# A helical minibinder on the loops of a bacterial ferredoxin

The surface covered by this binder lay mostly on two loops of a bacterial ferredoxin, a small iron–sulfur electron carrier. Proline, valine, isoleucine and cysteines formed a nonpolar patch there, bordered by acidic side chains. The 89-residue minibinder faced it with its third and fourth helices. None of these binders was made or assayed; their structures and binding effects are predictions.

Target sequence: MTWVVTQLCKDNVDTACVAECPVDCFYKPTGDDYSKMLYISPDECIDCGACEPACPWEAIFQDDSVPEVFSDDIELNAKCDEDRDNFETAENDPDTHKPSPEEVTANKEKHGYS

Starting binder: QSKREVFVERAQDFLRISQALSGLVSERDIRELIRLAEEVGLERAQATYEDLIMRVRNAARESPRMKEFKRIARDYGRAGKRYVEELEQ

A model of the two together, with the target as the first chain:
């Protein structure tokens, strides 16, 4: 079992999840080949779930609970293992913009999830 | 080097760093994790491993060595998954 960062994180990278990860299995792309979002390594994730409540965008789901609209994100997250040279470990930035409830809802609607 | 040998080596690294940080993890805990991986399966071994990691992390959250702990924990978890996958084939 693993956890998956969905498109809800795209362009909304917060990194509170990184601070909560006990094994530092979150990755970010180093270039332009991958969308600006975070990626969880399924090889390294220990299935603890600590990251999910930390994300203010509600972007993180356990792999068996990923909404259908985000089902491609399961394979996408695994790219950080398969194509590791294009990723580096993510670091926590505590100064990111924290969304209002309205911003969270709007982001979900933008991605077809409600 | 066999997947079992890698797994055991990473387990010893995990034991050493965990003992340095908190004293909450013993050699017995490591032997039990290896036994669970070999005799029961990945799900039970991973649940026990997660519990140990979280206990050390919570007890030593402010340690300057926490980033080293996380890297070692990650390497051990990965080695365990790969070894158990081999056993299940």
């Amino acid at each position: 079992m693993t956890w998956v960062v969905t498109q809800l994180c795209k362009d909304n990278v917060d990194t509170a999840c990184v601070a909560e990860c006990p094994v530092d299995c979150f990755y970010k792309p180093t270039g332009d080949d991958y969308s600006k979002m975070l990626y969880i390594s399924p090889d390294e994730c220990i299935d603890c779930g600590a990251c999910e409540p930390a994300c203010p965008w509600e972007a993180i789901f356990q792999d068996d609970s990923v909404p259908e609209v985000f089902s491609d994100d399961i394979e996408l997250n695994a790219k950080c293992d398969e194509d590791r040279d294009n990723f580096e470990t993510a670091e926590n930035d505590p100064d990111t913009h924290k969304p209002s409830p309205e911003e969270v809802t709007a982001n979900k609607e933008k991605h077809g999830y409600s | 080097q066999s997947k079992r040998e890698v797994f055991v080596e990473r387990a010893q690294d995990f034991l050493r760093i965990s003992q340095a940080l908190s004293g909450l993890v013993s050699e017995r805990d490591i032997r039990e994790l290896i036994r669970l991986a070999e005799e029961v399966g990945l799900e039970r071994a991973q649940a026990t491993y997660e519990d140990l990691i979280m206990r050390v992390r919570n007890a030593a959250r402010e340690s300057p060595r926490m980033k080293e702990f996380k890297r070692i924990a990650r390497d051990y978890g990965r080695a365990g998954k790969r070894y158990v996958e081999e056993l299940e084939q």

Each trial edited the parent, meaning the best design up to that point, and was compared with it.

## The faces of helices 3 and 4

The first trial, Lys81→Met in helix 4, sharply decreased predicted affinity. The lysine had hydrogen-bonded to the backbone of target Pro42 and Cys45 while resting against Asp43; with methionine, the binder could not be placed reliably. Methionine has a similar reach but neither charge nor a hydrogen-bond donor, which suggests that the lysine's ammonium tip mattered.

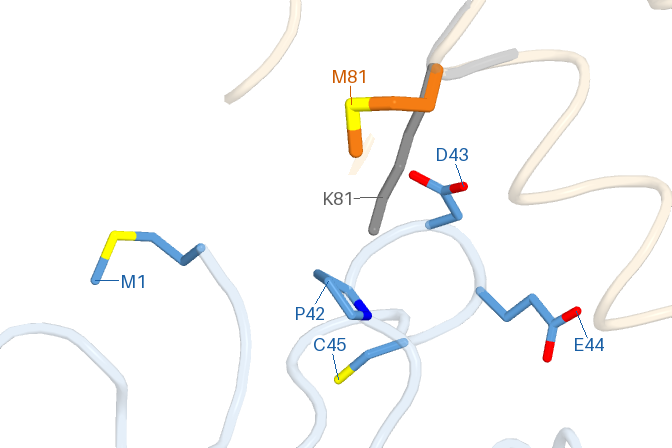
Lys81→Met, overlaid on the parent's pose near target Pro42, Asp43 and Cys45, with the old side chain gray, the new one orange and target residues blue. Each close-up shows one of several predicted models, with close polar atoms joined by dashes; the text counts only contacts that most of the models share.

Gln46→Val, in helix 3, scored level with the parent and was not kept. Glutamine had only grazed target Cys45 and Ile46, and valine merely brushed Ile46. There was apparently little contact here to lose.

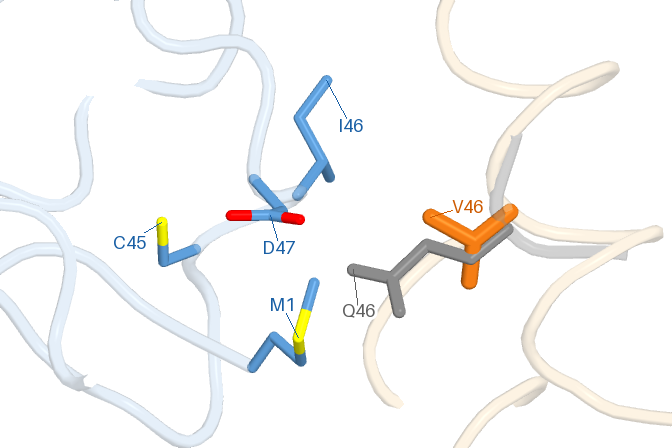
Gln46→Val beside target Cys45, Ile46 and Asp47.

The predicted effect of Ala73→Glu, in helix 4, was strongly negative. The alanine methyl had been just within reach of target Val23, and the variant had no dependable binding geometry. Glutamate probably forced both bulk and charge into a tight, nonpolar space.

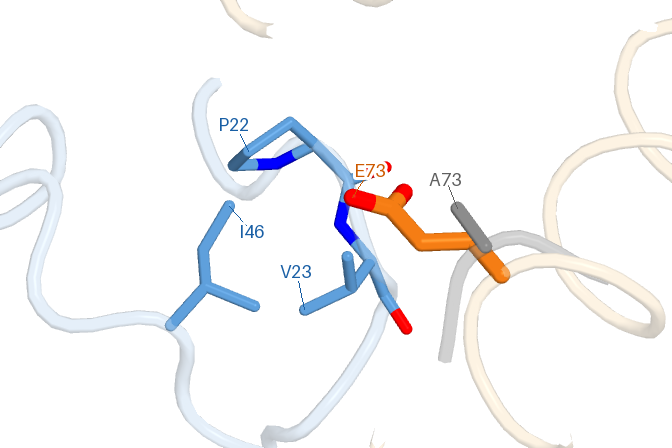
Ala73→Glu, overlaid on the parent's pose near target Pro22, Val23 and Ile46.

Ala73→Gln scored far below the parent as well. Again, the light contact with target Val23 gave way to an uncertain placement of the whole binder. Because glutamine is neutral and about as large as glutamate, crowding explains the pair better than charge does. A residue with little contact may still need to be small.

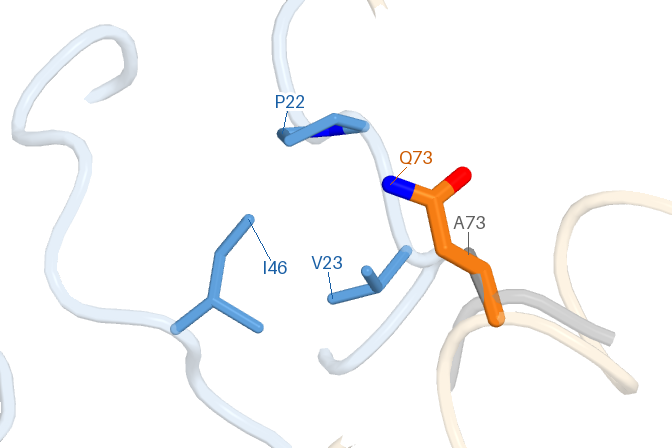
Ala73→Gln with target Pro22, Val23 and Ile46.

With Arg78→Pro, predicted affinity decreased steeply. This helix 4 arginine had lain along target Asp43 and Glu44 and formed a salt bridge with the latter, although it was also near the like charge of target Arg84. No convincing complex emerged with proline, which removes the charge and, lacking a backbone NH, tends to distort helices. Either could have been responsible.

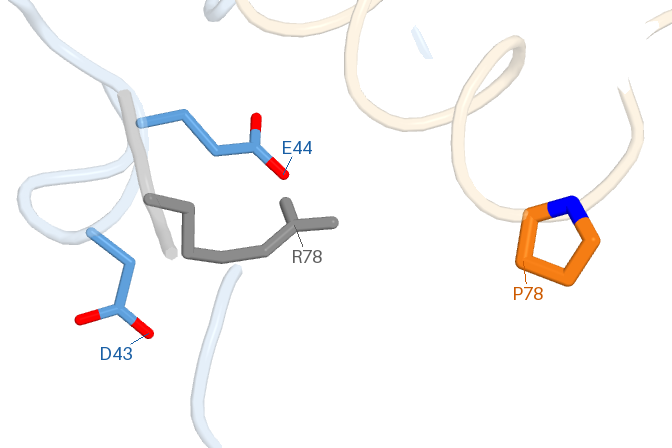
Arg78→Pro, overlaid on the parent's pose beside target Asp43 and Glu44.

## Around target Pro22 and Val23

With Arg57→Phe, in helix 3, predicted affinity increased greatly, and the variant became the parent. Arginine had donated a hydrogen bond to the backbone of target Glu20, whereas the phenyl ring lay against both Glu20 and Pro22. Elsewhere, binder Met54 gained contact with target Cys48, and binder Arg61 formed a salt bridge with target Glu20. Aromatic rings pair well with proline, so a better nonpolar fit, with a neighboring arginine engaging the acid, plausibly outweighed the lost bond.

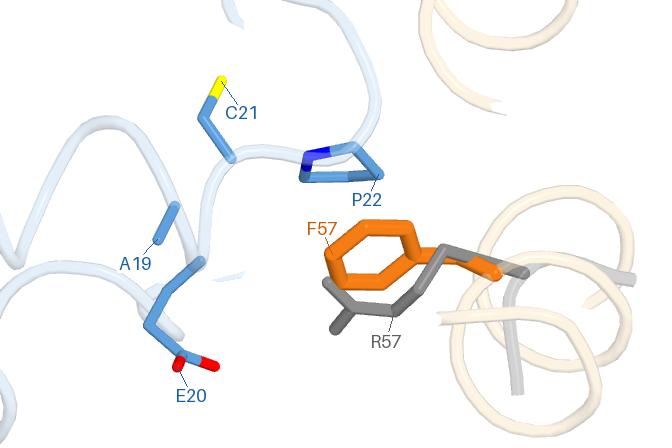
Arg57→Phe next to target Glu20 and Pro22.

Gly77→Ile, in helix 4, left predicted affinity essentially unchanged. Glycine had made no lasting contact, while isoleucine reached target Val23, Glu44 and Ile46. Binder Arg74 and Lys81 gained contacts with target Asp24 and Asp43, respectively, but binder Arg82 lost its salt bridge to Asp43. The gains and the loss may have cancelled, and glycine stayed.

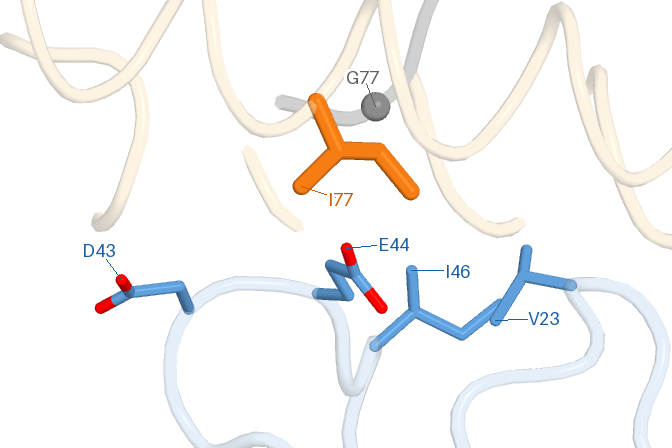
Gly77→Ile among target Val23, Glu44 and Ile46.

The predicted effect of Lys70→Arg, also in helix 4, was neutral. Lysine had run alongside target Pro22, Val23 and Asp24, hydrogen-bonding to the Cys21 backbone and forming a salt bridge with Asp24. Arginine preserved all this and added a bond to the backbone of target Val18, while binder Arg74 lost its bond to target Val23. Either long cation seemed to serve, and lysine was retained.

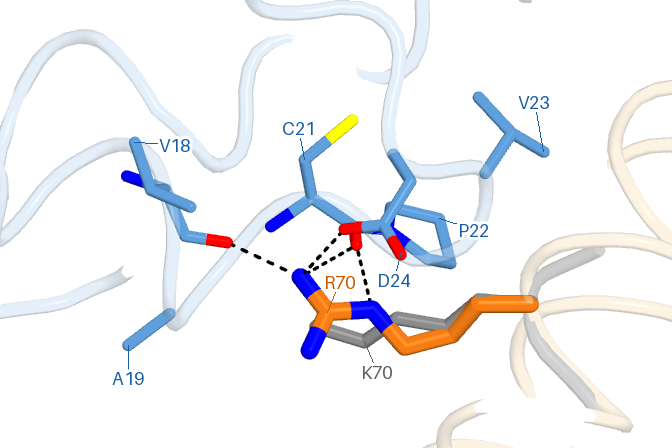
Lys70→Arg with target Val18, Cys21, Pro22, Val23 and Asp24.

Lys70→Met scored far below the parent. Methionine could offer neither the bond to target Cys21 nor the salt bridge to Asp24, and the binder's position became uncertain. Read beside the tolerated arginine, this implied that a long nonpolar chain was insufficient without a charged, hydrogen-bonding end.

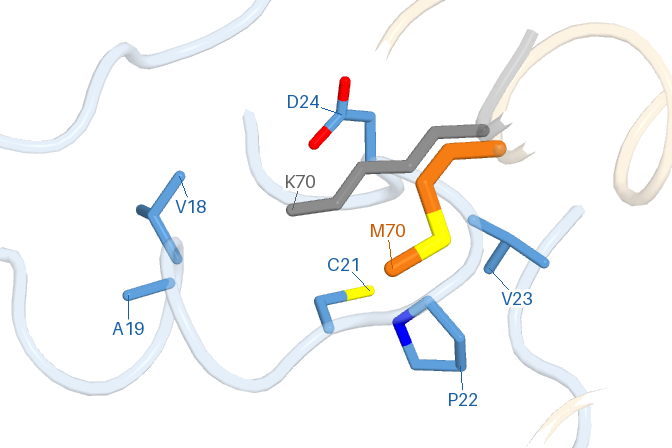
Lys70→Met, overlaid on the parent's pose near target Cys21 and Asp24.

## The acidic border and the neighborhood of target Ile46

Lys81→Arg decreased predicted affinity and was set aside. In this parent, lysine bonded to the backbone of target Cys45; arginine bonded instead to the backbone of Pro42 and Asp43. Since the charge was conserved, the cost may have come from moving the donor away from Cys45.

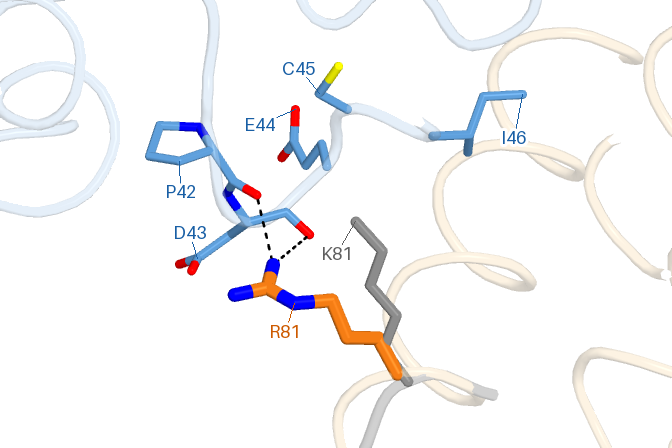
Lys81→Arg beside target Pro42, Asp43 and Cys45.

For Arg61→Val, in the loop between binder helices 3 and 4, the predicted effect was strongly negative. Arginine had supplied the salt bridge to target Glu20, and the valine variant found no well-defined placement. A short, neutral side chain cannot replace that ion pair, although an altered loop shape might also have contributed.

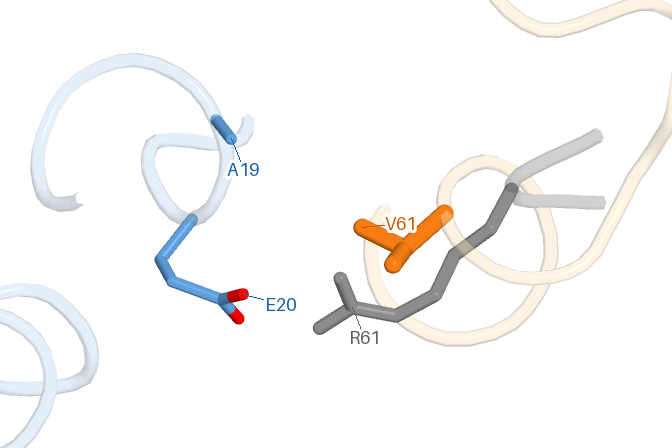
Arg61→Val, overlaid on the parent's pose near target Ala19 and Glu20.

Tyr49→Phe, in helix 3, scored about the same as the parent and was not adopted. Tyrosine had leaned on target Ile46, whereas phenylalanine held no persistent contact, and binder Arg74 lost its bond to the backbone of target Val23. Neither interaction appeared decisive.

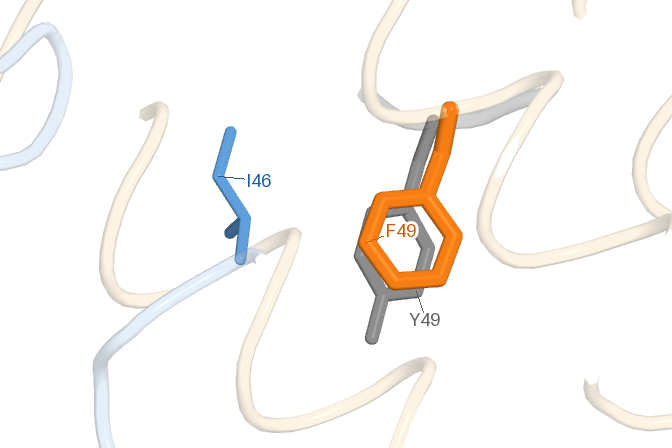
Tyr49→Phe next to target Ile46.

Arg74→Gly brought a large decrease in predicted affinity. From helix 4, arginine had spanned both target loops, bonding to the backbone of Val23 and Asp24 and lying against Val23 and Glu44. Glycine only skimmed Val23. Binder Glu50 also lost contact with target Cys48, and target Asp43 lost its contact with binder Arg78 and its salt bridge with binder Arg82. Such scattered losses suggest a general loosening, perhaps compounded by glycine's flexibility in a helix.

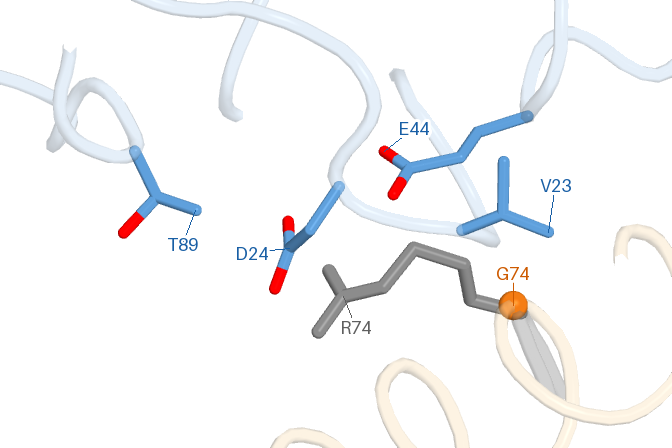
Arg74→Gly with target Val23, Asp24 and Glu44.

Predicted affinity held steady with Glu50→Met, in helix 3, so the parent was unchanged. Both side chains rested on target Ile46 and Cys48. That contact probably relied on the carbon atoms they share, with little net contribution from the carboxylate.

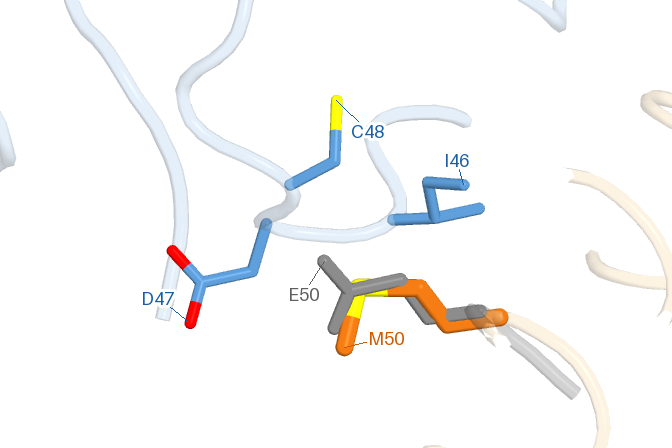
Glu50→Met beside target Ile46, Asp47 and Cys48.

Lys81→Glu had a large negative predicted effect. The lysine's bond to the backbone of target Cys45 was gone, and no reliable bound arrangement was found. A carboxylate cannot donate to backbone carbonyls and would likely be repelled by target Asp43 and Glu44. As with methionine, the result pointed to a need for a positively charged donor.

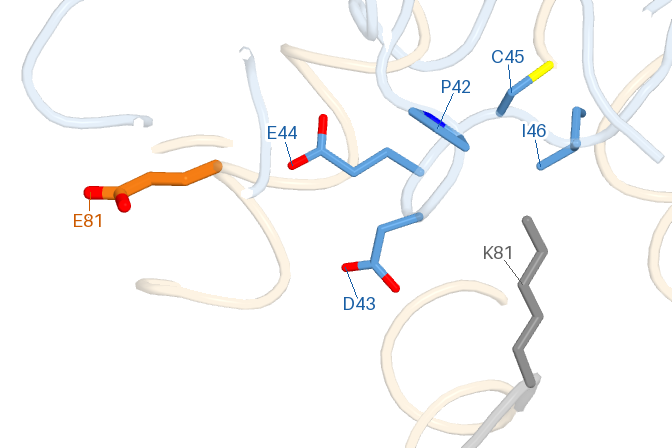
Lys81→Glu, overlaid on the parent's pose near target Asp43, Glu44 and Cys45.

## From target Pro22 to the Cys45–Cys48 loop

Ile53→Val, in helix 3, scored above the parent and was carried forward. Isoleucine had touched target Pro22, Val23 and Ile46; valine, one carbon smaller, kept Pro22 and Ile46. It may have fitted the patch with less crowding, but the contacts alone do not explain the gain.

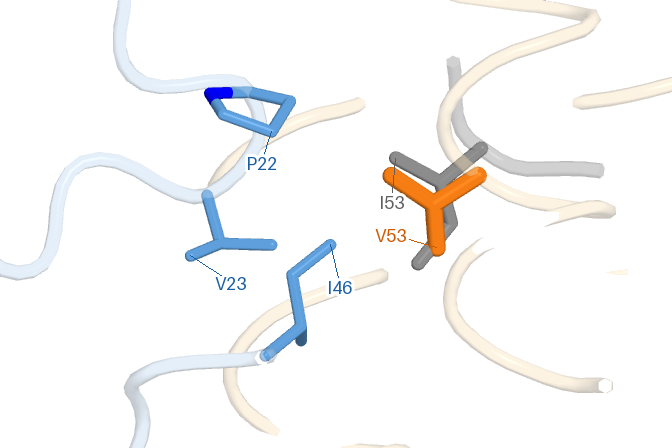
Ile53→Val among target Pro22, Val23 and Ile46.

Glu50→Ala and Lys81→Arg, made together, increased predicted affinity, and both were kept. Alanine retained contact with target Cys48 but gave up Ile46. In this parent, Lys81 had bonded to the backbone of target Pro42, Asp43 and Cys45; arginine kept the bonds to Asp43 and Cys45 and still lay against Asp43. Binder Gln46 settled against target Ile46 and Asp47, binder Arg61 gained a bond to the backbone of target Ala19, and binder Arg74 lost its bond to target Asp24.

Arg81 thus reached target Cys45, which it had missed when tried alone in an earlier parent. Smaller residues at binder positions 50 and 53 might have let the helices seat differently, but neither edit in this trial can be credited separately.

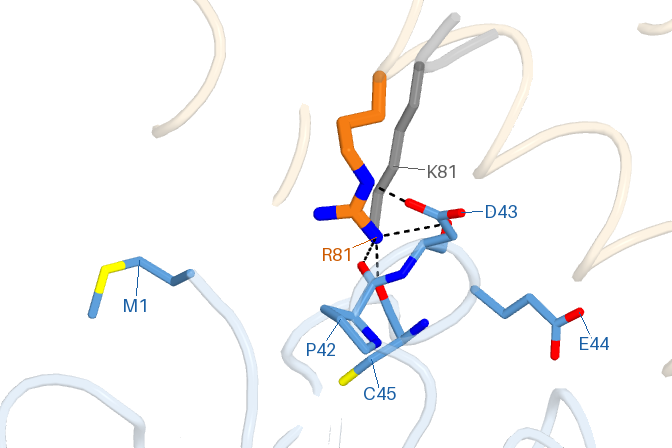
Lys81→Arg, from the paired edit, with target Pro42, Asp43 and Cys45.

## The assembled interface

The best design carried Arg57→Phe, Ile53→Val, Glu50→Ala and Lys81→Arg. It scored far above the starting binder, and its interface was modelled with confidence.

Final binder: QSKREVFVERAQDFLRISQALSGLVSERDIRELIRLAEEVGLERAQATYADLVMRVFNAARESPRMKEFKRIARDYGRAGRRYVEELEQ

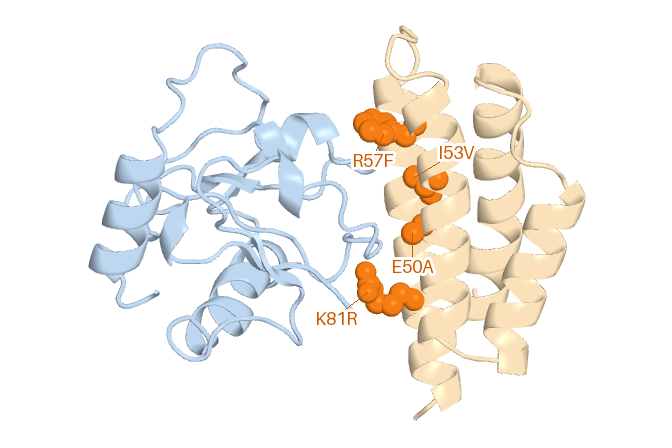
The final complex, with the ferredoxin pale blue, the binder pale orange and the side chains that differ from the start as orange spheres.

The predictions favored a closely fitted nonpolar face on helix 3, with an aromatic ring at binder position 57 against target Pro22, a compact valine at 53 against target Pro22 and Ile46, and Met54 alongside. Alanine at 50 was favorable in company with arginine at 81. Binder positions 46, 49 and 77 accepted the replacements tried without benefit.

Around this face, the predictions favored long, positively charged hydrogen-bond donors on the binder: Arg61 for target Glu20, lysine or arginine at 70 for target Cys21 and Asp24, Arg74 across the two loops, and Arg78 for target Glu44. Position 81 did best with a cation that reached the backbone of target Cys45. They disfavored removing or reversing these charges, replacing helix 4 arginines with proline or glycine, and putting a side chain as large as glutamine at position 73.